# Editing a minibinder against a DUF6894 protein

The target was a DUF6894 domain-containing protein from Methylobacterium nodulans.

Target sequence: MTDHIGRPFRAGPVMRTVGSSVAQRFYFDLTDGFTTIRDNEGVEAEDLADAVKQAEAALEEMRAAGELADFEEGWRLVIRTGADANLATIPIV

Its binding site spanned helices, strands and loops, combining hydrophobic side chains with many acidic ones. The binder was a 66-residue minibinder.

Starting sequence: MPASRASVAYRIRRMMFEHLLSDFDPGDPDAIRFRRLLERAADEAERGYVYRHARRFLLERRRRRQ

A model of the two together, with the target as the first chain:
């Protein structure tokens, strides 16, 4: 053991804190440019690409089930974090 | 066991339903009944069916009140 440097010379293992390095919360607002329905709960995803993938899968499932049939053109899903910056936009169609 | 509330499909369905309900009285009996049906739904497919049916019913009822 002893000996390798040892140690603790560095702050030991980096098991420092449980940062949510694995997940970030993304919000999925619905809008047609005039009406916006804001998502107040969000869903966790690893990053934006993962959030987009989850949203696309959800919309495809809902389209196949006919759940989106009553949406007019112009409606879209907007992905953001807690800030208001629009990070991605996916048409509902 | 808690319902799977982590899915984006669940979020979208719930957002659409609650937005529709914002035009109804909080104690509206039909709105209460549909919320109960959604709570008792067995899976996401049944929940999606109930959301779609509830939406069409409530929109039609709103039109008849006009």
């Amino acid at each position: 053991m002893t000996d390798h440097i040892g140690r603790p010379f560095r702050a030991g293992p980096v098991m420092r804190t449980v940062g949510s390095s694995v997940a970030q919360r993304f919000y999925f607002d619905l809008t047609d440019g005039f009406t916006t329905i804001r998502d107040n709960e969000g869903v966790e995803a690893e990053d934006l690409a993962d959030a987009v993938k989850q949203a696309e899968a959800a919309l495809e499932e809902m389209r196949a089930a006919g759940e989106l049939a009553d949406f007019e053109e112009g409606w879209r899903l907007v992905i953001r974090t807690g800030a208001d910056a629009n990070l991605a936009t996916i048409p509902i169609v | 066991m808690p319902a799977s509330r982590a899915s984006v499909a669940y979020r979208i369905r719930r957002m659409m339903f609650e937005h529709l309900l914002s035009d109804f009285d909080p104690g509206d009996p039909d709105a209460i009944r549909f919320r109960r049906l959604l709570e008792r739904a067995a899976d996401e497919a049944e929940r999606g069916y109930v959301y779609r049916h509830a939406r069409r019913f409530l929109l039609e009822r709103r039109r008849r009140r006009q």

At the start, the binder's first helix lay against target residues including Phe28, Val43, Ala58 and Met62, while its third helix met the target's Glu67 and Asp70. All structures were computed, and each outcome reflects a model's assessment of the predicted interface, not a measurement. Each variant was made from and compared with the reference, meaning the best design so far.

## 1. Met15Asn

Met15Asn, in the first helix, was predicted to be neutral. Methionine had touched the target's Phe28, Asp29, Leu30, Ile37 and Asp39, whereas asparagine kept only Asp39 and hydrogen-bonded to it. The binder's Arg11 lost its salt bridge to that aspartate. The new bond may have offset these losses, and the starting design remained the reference.

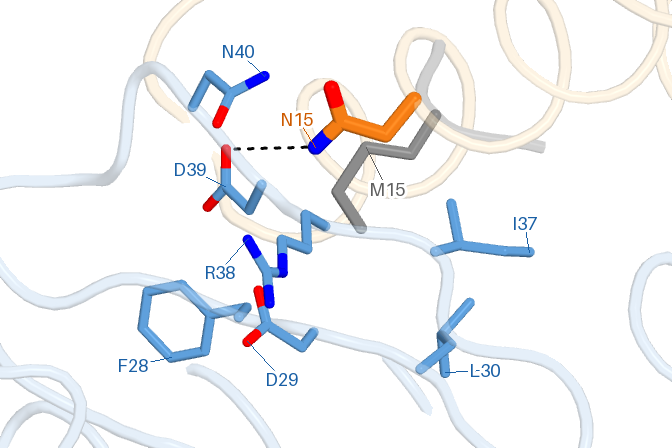
Met15Asn near target Phe28, Leu30, Ile37 and Asp39, with the old side chain in gray, the new one in orange and target residues in blue. In every panel, a dashed line is a polar contact in that particular model; only those that persist from model to model count as bonds in the text.

## 2. Arg11Tyr

With Arg11Tyr, also in the first helix, the modelled interface deteriorated. Arginine had formed salt bridges with Asp39 and Glu41 in a target loop. Tyrosine lay against target Glu41, Gly42 and Val43 and hydrogen-bonded to the Gly42 backbone, which apparently could not replace the charge pairing. The edit was dropped.

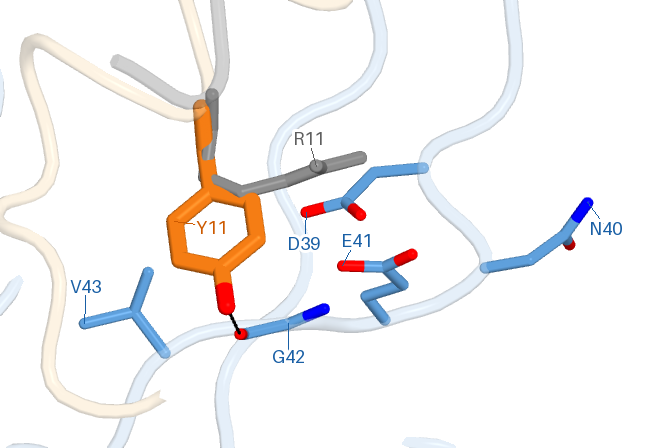
Arg11Tyr beside the target stretch from Asp39 to Val43.

## 3. Met16Gln

Met16Gln was predicted to be harmless but offered no advantage, so it was not kept. Like methionine, glutamine reached from the first helix to the target's Phe71. Its similar length and flexibility may have let it fill the same space despite its polar tip.

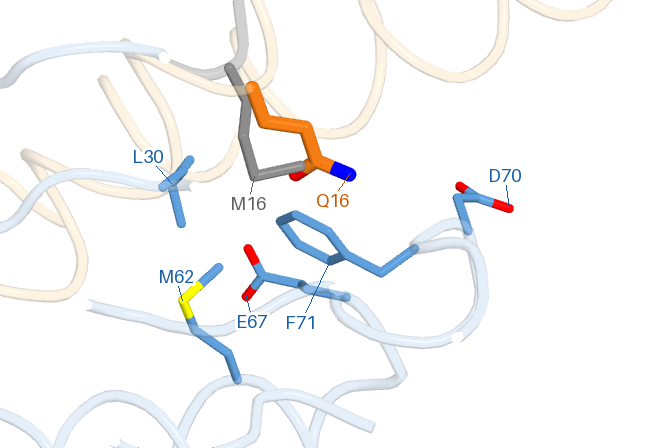
Met16Gln among target Leu30, Met62, Glu67, Asp70 and Phe71.

## 4. His19Ser

His19Ser left predicted binding about the same, and the reference stood. This first-helix histidine had rested on the target's Ile37, which the shorter serine only grazed. That contact seemed to contribute little in this design.

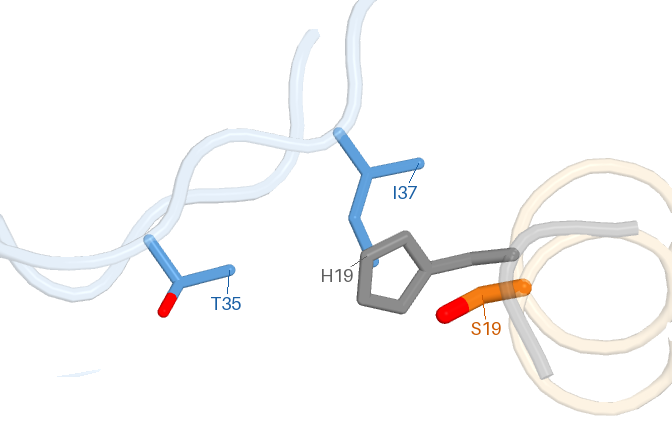
His19Ser next to target Thr35 and Ile37.

## 5. Arg11Trp

The Arg11Trp variant was expected to be a weaker binder and was set aside. Tryptophan still touched target Glu41 and Val43, but the salt bridges to Asp39 and Glu41 disappeared. The pose shifted, and the binder's Arg52 gained a bridge to target Glu67. As with tyrosine, an aromatic ring appeared a poor substitute for positive charge beside this acidic loop.

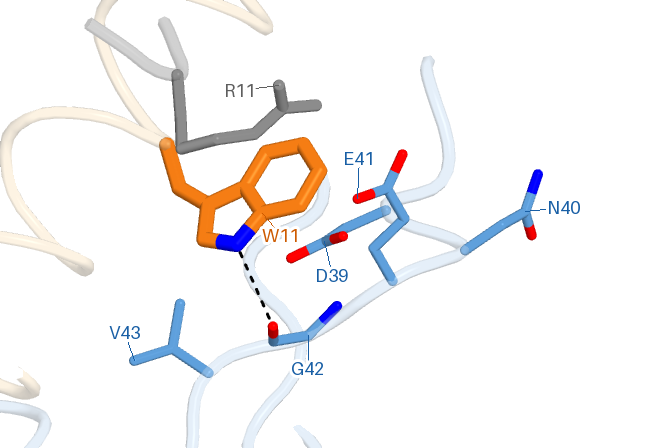
Arg11Trp with target Asp39, Glu41 and Val43.

## 6. Met1Ser

Met1Ser, at the binder's N-terminus, was predicted to be beneficial and was carried forward. Methionine had made no stable target contact, and serine only brushed target Glu44, but the binder settled into a different pose. Its Ala3 formed a backbone-to-backbone hydrogen bond with target Glu44 and touched Ala45, while its Arg5 gained a backbone hydrogen bond to target Gln54. Binder Val8 and Ala9 gave up some packing. The benefit probably came from this rearrangement more than from serine's own contact.

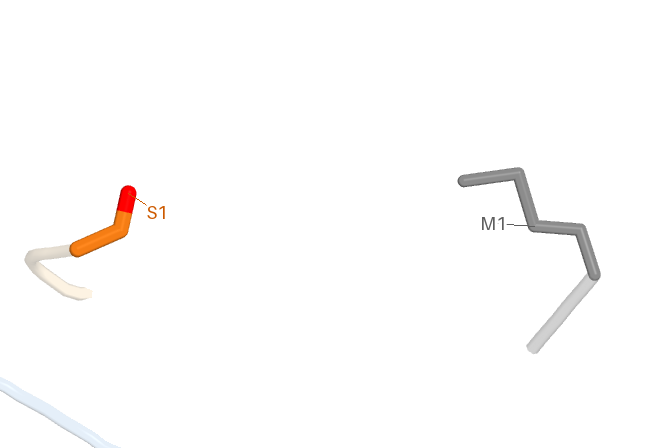
Met1Ser, with the old binder laid onto the new pose and no target residue close enough to draw.

## 7. Ala3Ser

Ala3Ser, in the N-terminal loop, was predicted to destabilize the complex and was discarded. Serine kept neither alanine's backbone bond to target Glu44 nor its contact with Ala45, and binder Arg5 lost its bond to target Gln54. Binder Val8 and Ala9 recovered their earlier packing. This near reversal of the preceding contact changes suggested that the docked N-terminus mattered.

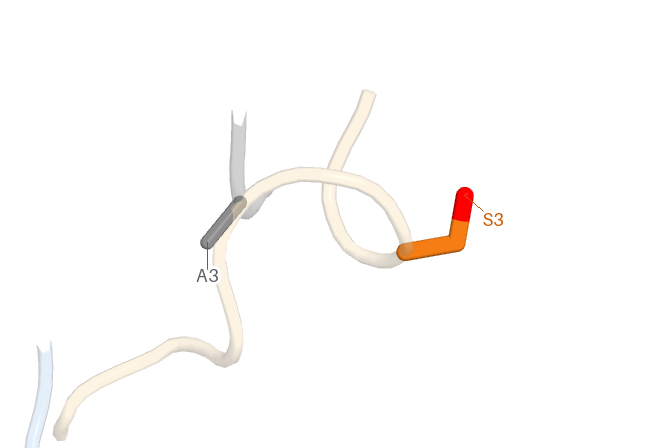
Ala3Ser, with the old binder superimposed on the new pose and no target residue within drawing range.

## 8. Arg13Gln

Arg13Gln, in the first helix, was predicted to be deleterious. Contact with target Met62 survived, but the salt bridge to target Glu67 became a hydrogen bond, and some packing elsewhere was lost. A neutral amide probably held the carboxylate less well than arginine had, and the reference was unchanged.

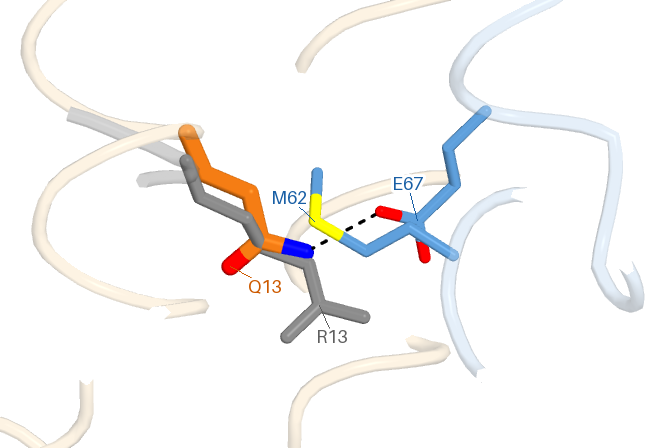
Arg13Gln facing target Met62 and Glu67.

## 9. Ala9Lys

The modelled interface improved with Ala9Lys, which joined Met1Ser in the reference. This first-helix alanine had only skimmed the target's Ala58 and Met62. Lysine lay against Ala58 and formed a salt bridge with target Glu61. Its hydrocarbon stem and charged tip plausibly suited a target helix offering nonpolar surface beside an acid.

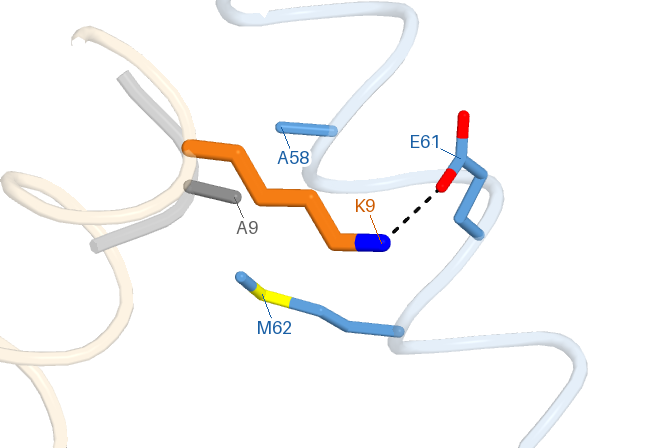
Ala9Lys alongside target Ala58, Glu61 and Met62.

## 10. Arg55Met

Arg55Met, in the third helix, was predicted to be very harmful and was rejected. Arginine had formed a salt bridge with target Asp70, while methionine found no lasting partner on the target. First-helix contacts also changed, so the penalty may have reflected both the lost charge pair and altered seating of the binder.

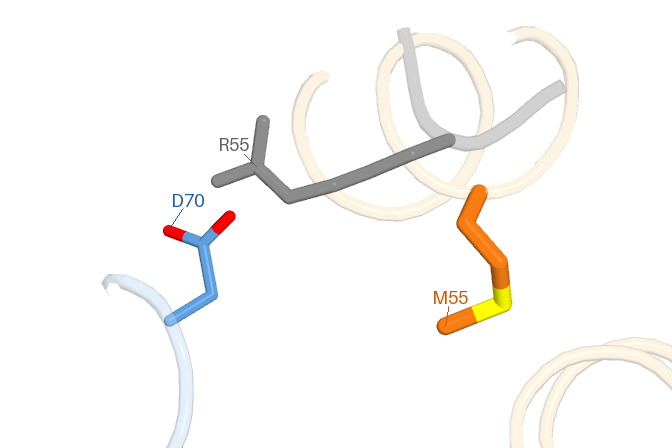
Arg55Met near target Asp70.

## 11. Met15Gly

Met15Gly was expected to give a weaker binder and was not retained. Methionine had covered target Ile37, Arg38 and Asp39, but glycine scarcely reached Leu30 and Ile37. Since asparagine had been tolerated in an earlier reference, methionine itself seemed dispensable. The likelier problems were having no side chain at all and glycine's tendency to loosen helices.

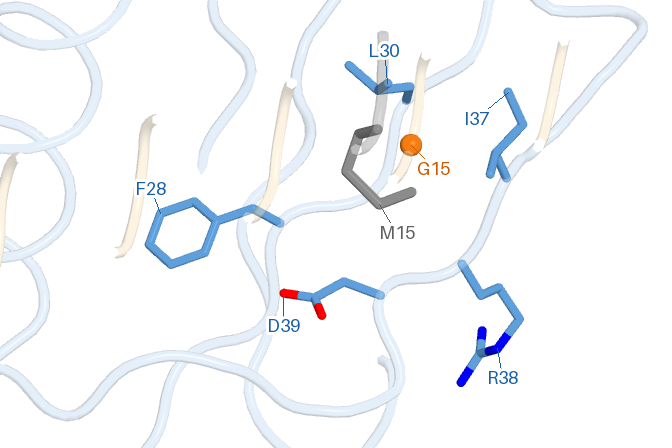
Met15Gly with target Phe28, Leu30, Ile37, Arg38 and Asp39.

## 12. Arg11Val

Arg11Val was predicted to destabilize the complex, so arginine stayed. Valine touched target Asp39 and Val43 but could not reproduce the salt bridges to Asp39 and Glu41. Small and large uncharged replacements had now both fared worse, pointing to lost charge as the common cause.

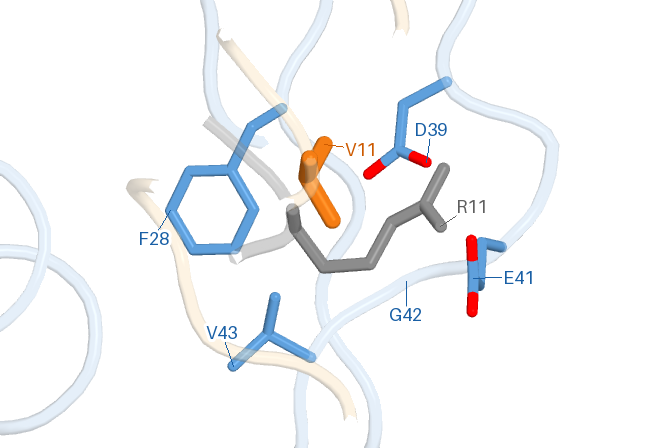
Arg11Val beside target Phe28, Asp39, Glu41 and Val43.

## 13. Arg55Trp

The modelled interface deteriorated sharply with Arg55Trp, and the edit was dropped. The salt bridge to target Asp70 gave way to glancing contacts with Glu67 and Asp70. Together with the methionine result, this suggested that hydrophobic bulk could not stand in for arginine here.

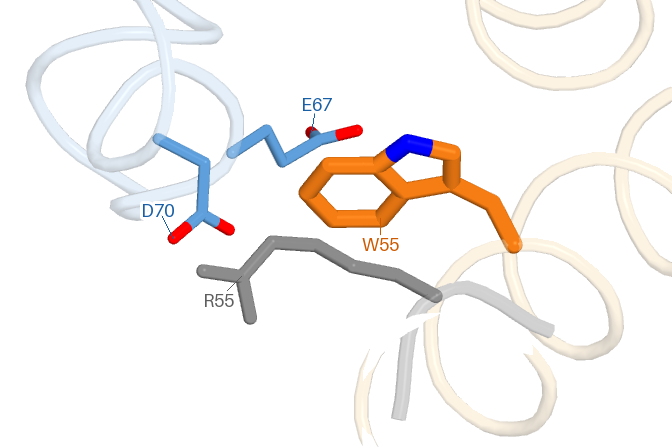
Arg55Trp opposite target Glu67 and Asp70.

## 14. Arg52Ile

Arg52Ile, in the third helix, was predicted to be helpful, and the variant became the reference. Isoleucine stayed against target Glu67 but gave up arginine's salt bridge to it, so the local contacts did not explain the gain. Farther away, binder Ala3 regained target Ala45 and made a backbone hydrogen bond to Asp50, while binder Arg5 hydrogen-bonded to target Gln54. The benefit may therefore have been indirect.

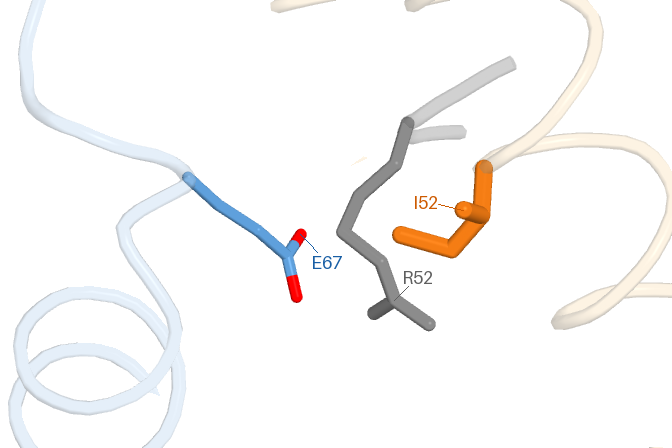
Arg52Ile next to target Glu67.

## 15. Met16His

Met16His was predicted to be harmful and was not adopted. By now, methionine sat in a hydrophobic pocket of target Leu30, Met62, Leu68, Phe71 and Ile92. Histidine kept only Phe71 and added a hydrogen bond to target Asp70. Its rigid polar ring probably fitted less well than a flexible chain. Glutamine had been tolerated, though in a reference where this position made fewer contacts.

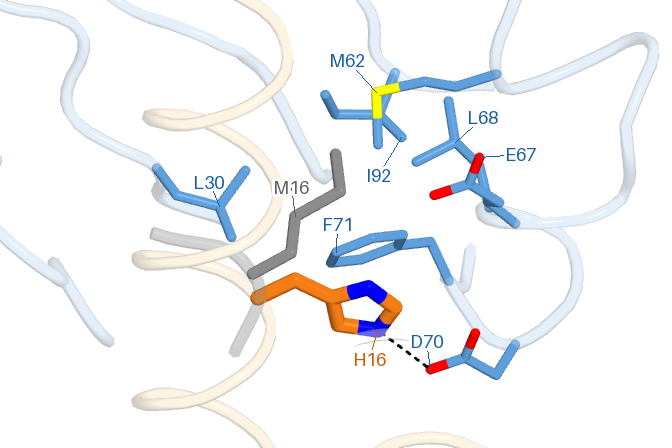
Met16His amid target Leu30, Met62, Leu68, Asp70, Phe71 and Ile92.

## 16. Gly48Ala

The Gly48Ala variant was expected to be a much weaker binder and was discarded. Neither residue made a steady target contact from this third-helix position, yet binder Arg5, Ile12 and Arg13 lost interactions with target Gln54, Ala55 and Met62, respectively. The added methyl group may have disturbed the binder's own fold, although the contacts could not establish this.

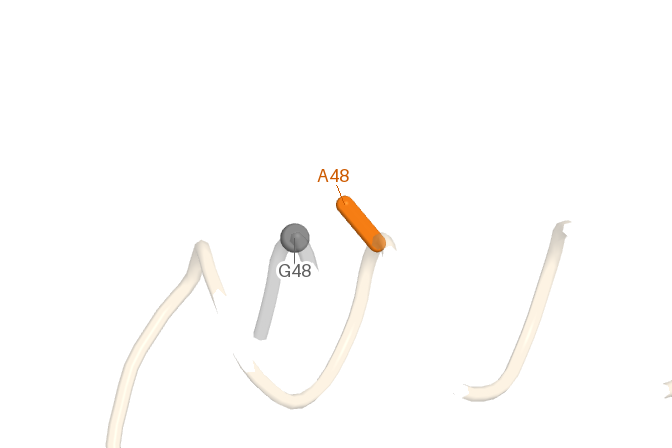
Gly48Ala, with no target residue near enough to show.

## 17. Ala42Ser

Ala42Ser, in a binder loop, was predicted to be strongly deleterious, leaving the reference in place. Neither alanine nor serine engaged the target consistently. Binder Ala3 lost its hold on target Ala45 and Asp50, and binder Arg5 lost its hydrogen bond to Gln54, although binder Arg14 gained a salt bridge to target Glu41. A change in the binder's shape was possible, but the size of the penalty remained unexplained.

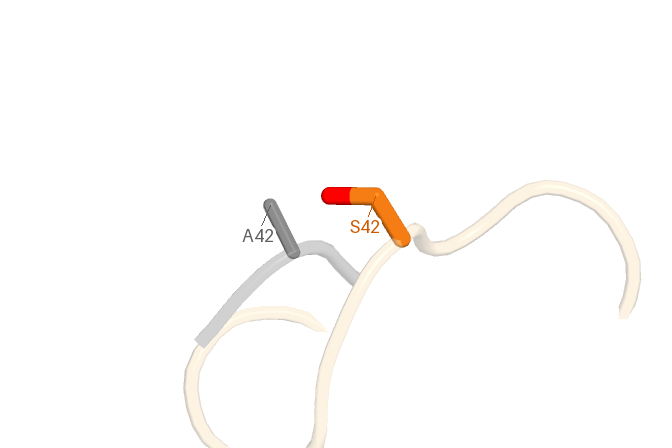
Ala42Ser, with no target residue close enough to appear.

## The resulting design

The best design was variant 14, combining Met1Ser, Ala9Lys and Arg52Ile. It was expected to be a much stronger binder than the starting design, and its interface was predicted with confidence.

Final sequence: SPASRASVKYRIRRMMFEHLLSDFDPGDPDAIRFRRLLERAADEAERGYVYIHARRFLLERRRRRQ

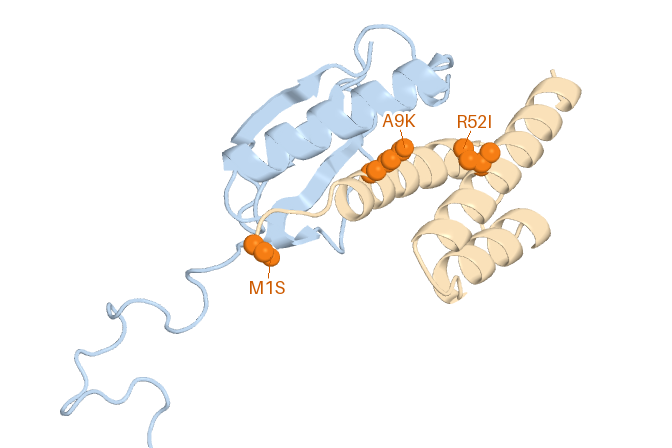
The whole final complex, with the target in pale blue, the binder in pale orange and the side chains that differ from the start as orange spheres.

The predictions favored a helix with a hydrophobic face bordered by positive charges. Binder Val8, Ile12 and Met16 covered the target's nonpolar surface, including Phe28, Met62, Phe71 and Leu77, though Val8 and Ile12 were never edited. Position 16 did best with a flexible chain, position 15 accepted methionine or asparagine, and position 19 tolerated serine.

Around that face, the predictions favored long basic side chains: Lys9 for target Glu61, Arg11 for target Asp39 and Glu41, and Arg13 for target Glu67. Binder Arg55 was especially sensitive to replacement, bridging to target Asp70 in earlier references and hydrogen-bonding to the Glu67 backbone in the final model. Charge was not preferred everywhere, since isoleucine surpassed arginine at binder position 52. At the N-terminus, the favored pairing was Ser1 with Ala3, which placed the binder's backbone near target Ala45.

The changes to avoid, according to the predictions, were removing the charge at binder positions 11, 13 or 55, and placing serine at 3, glycine at 15 or histidine at 16. They also strongly favored keeping the binder's small Ala42 and Gly48, even though neither made steady contact with the target.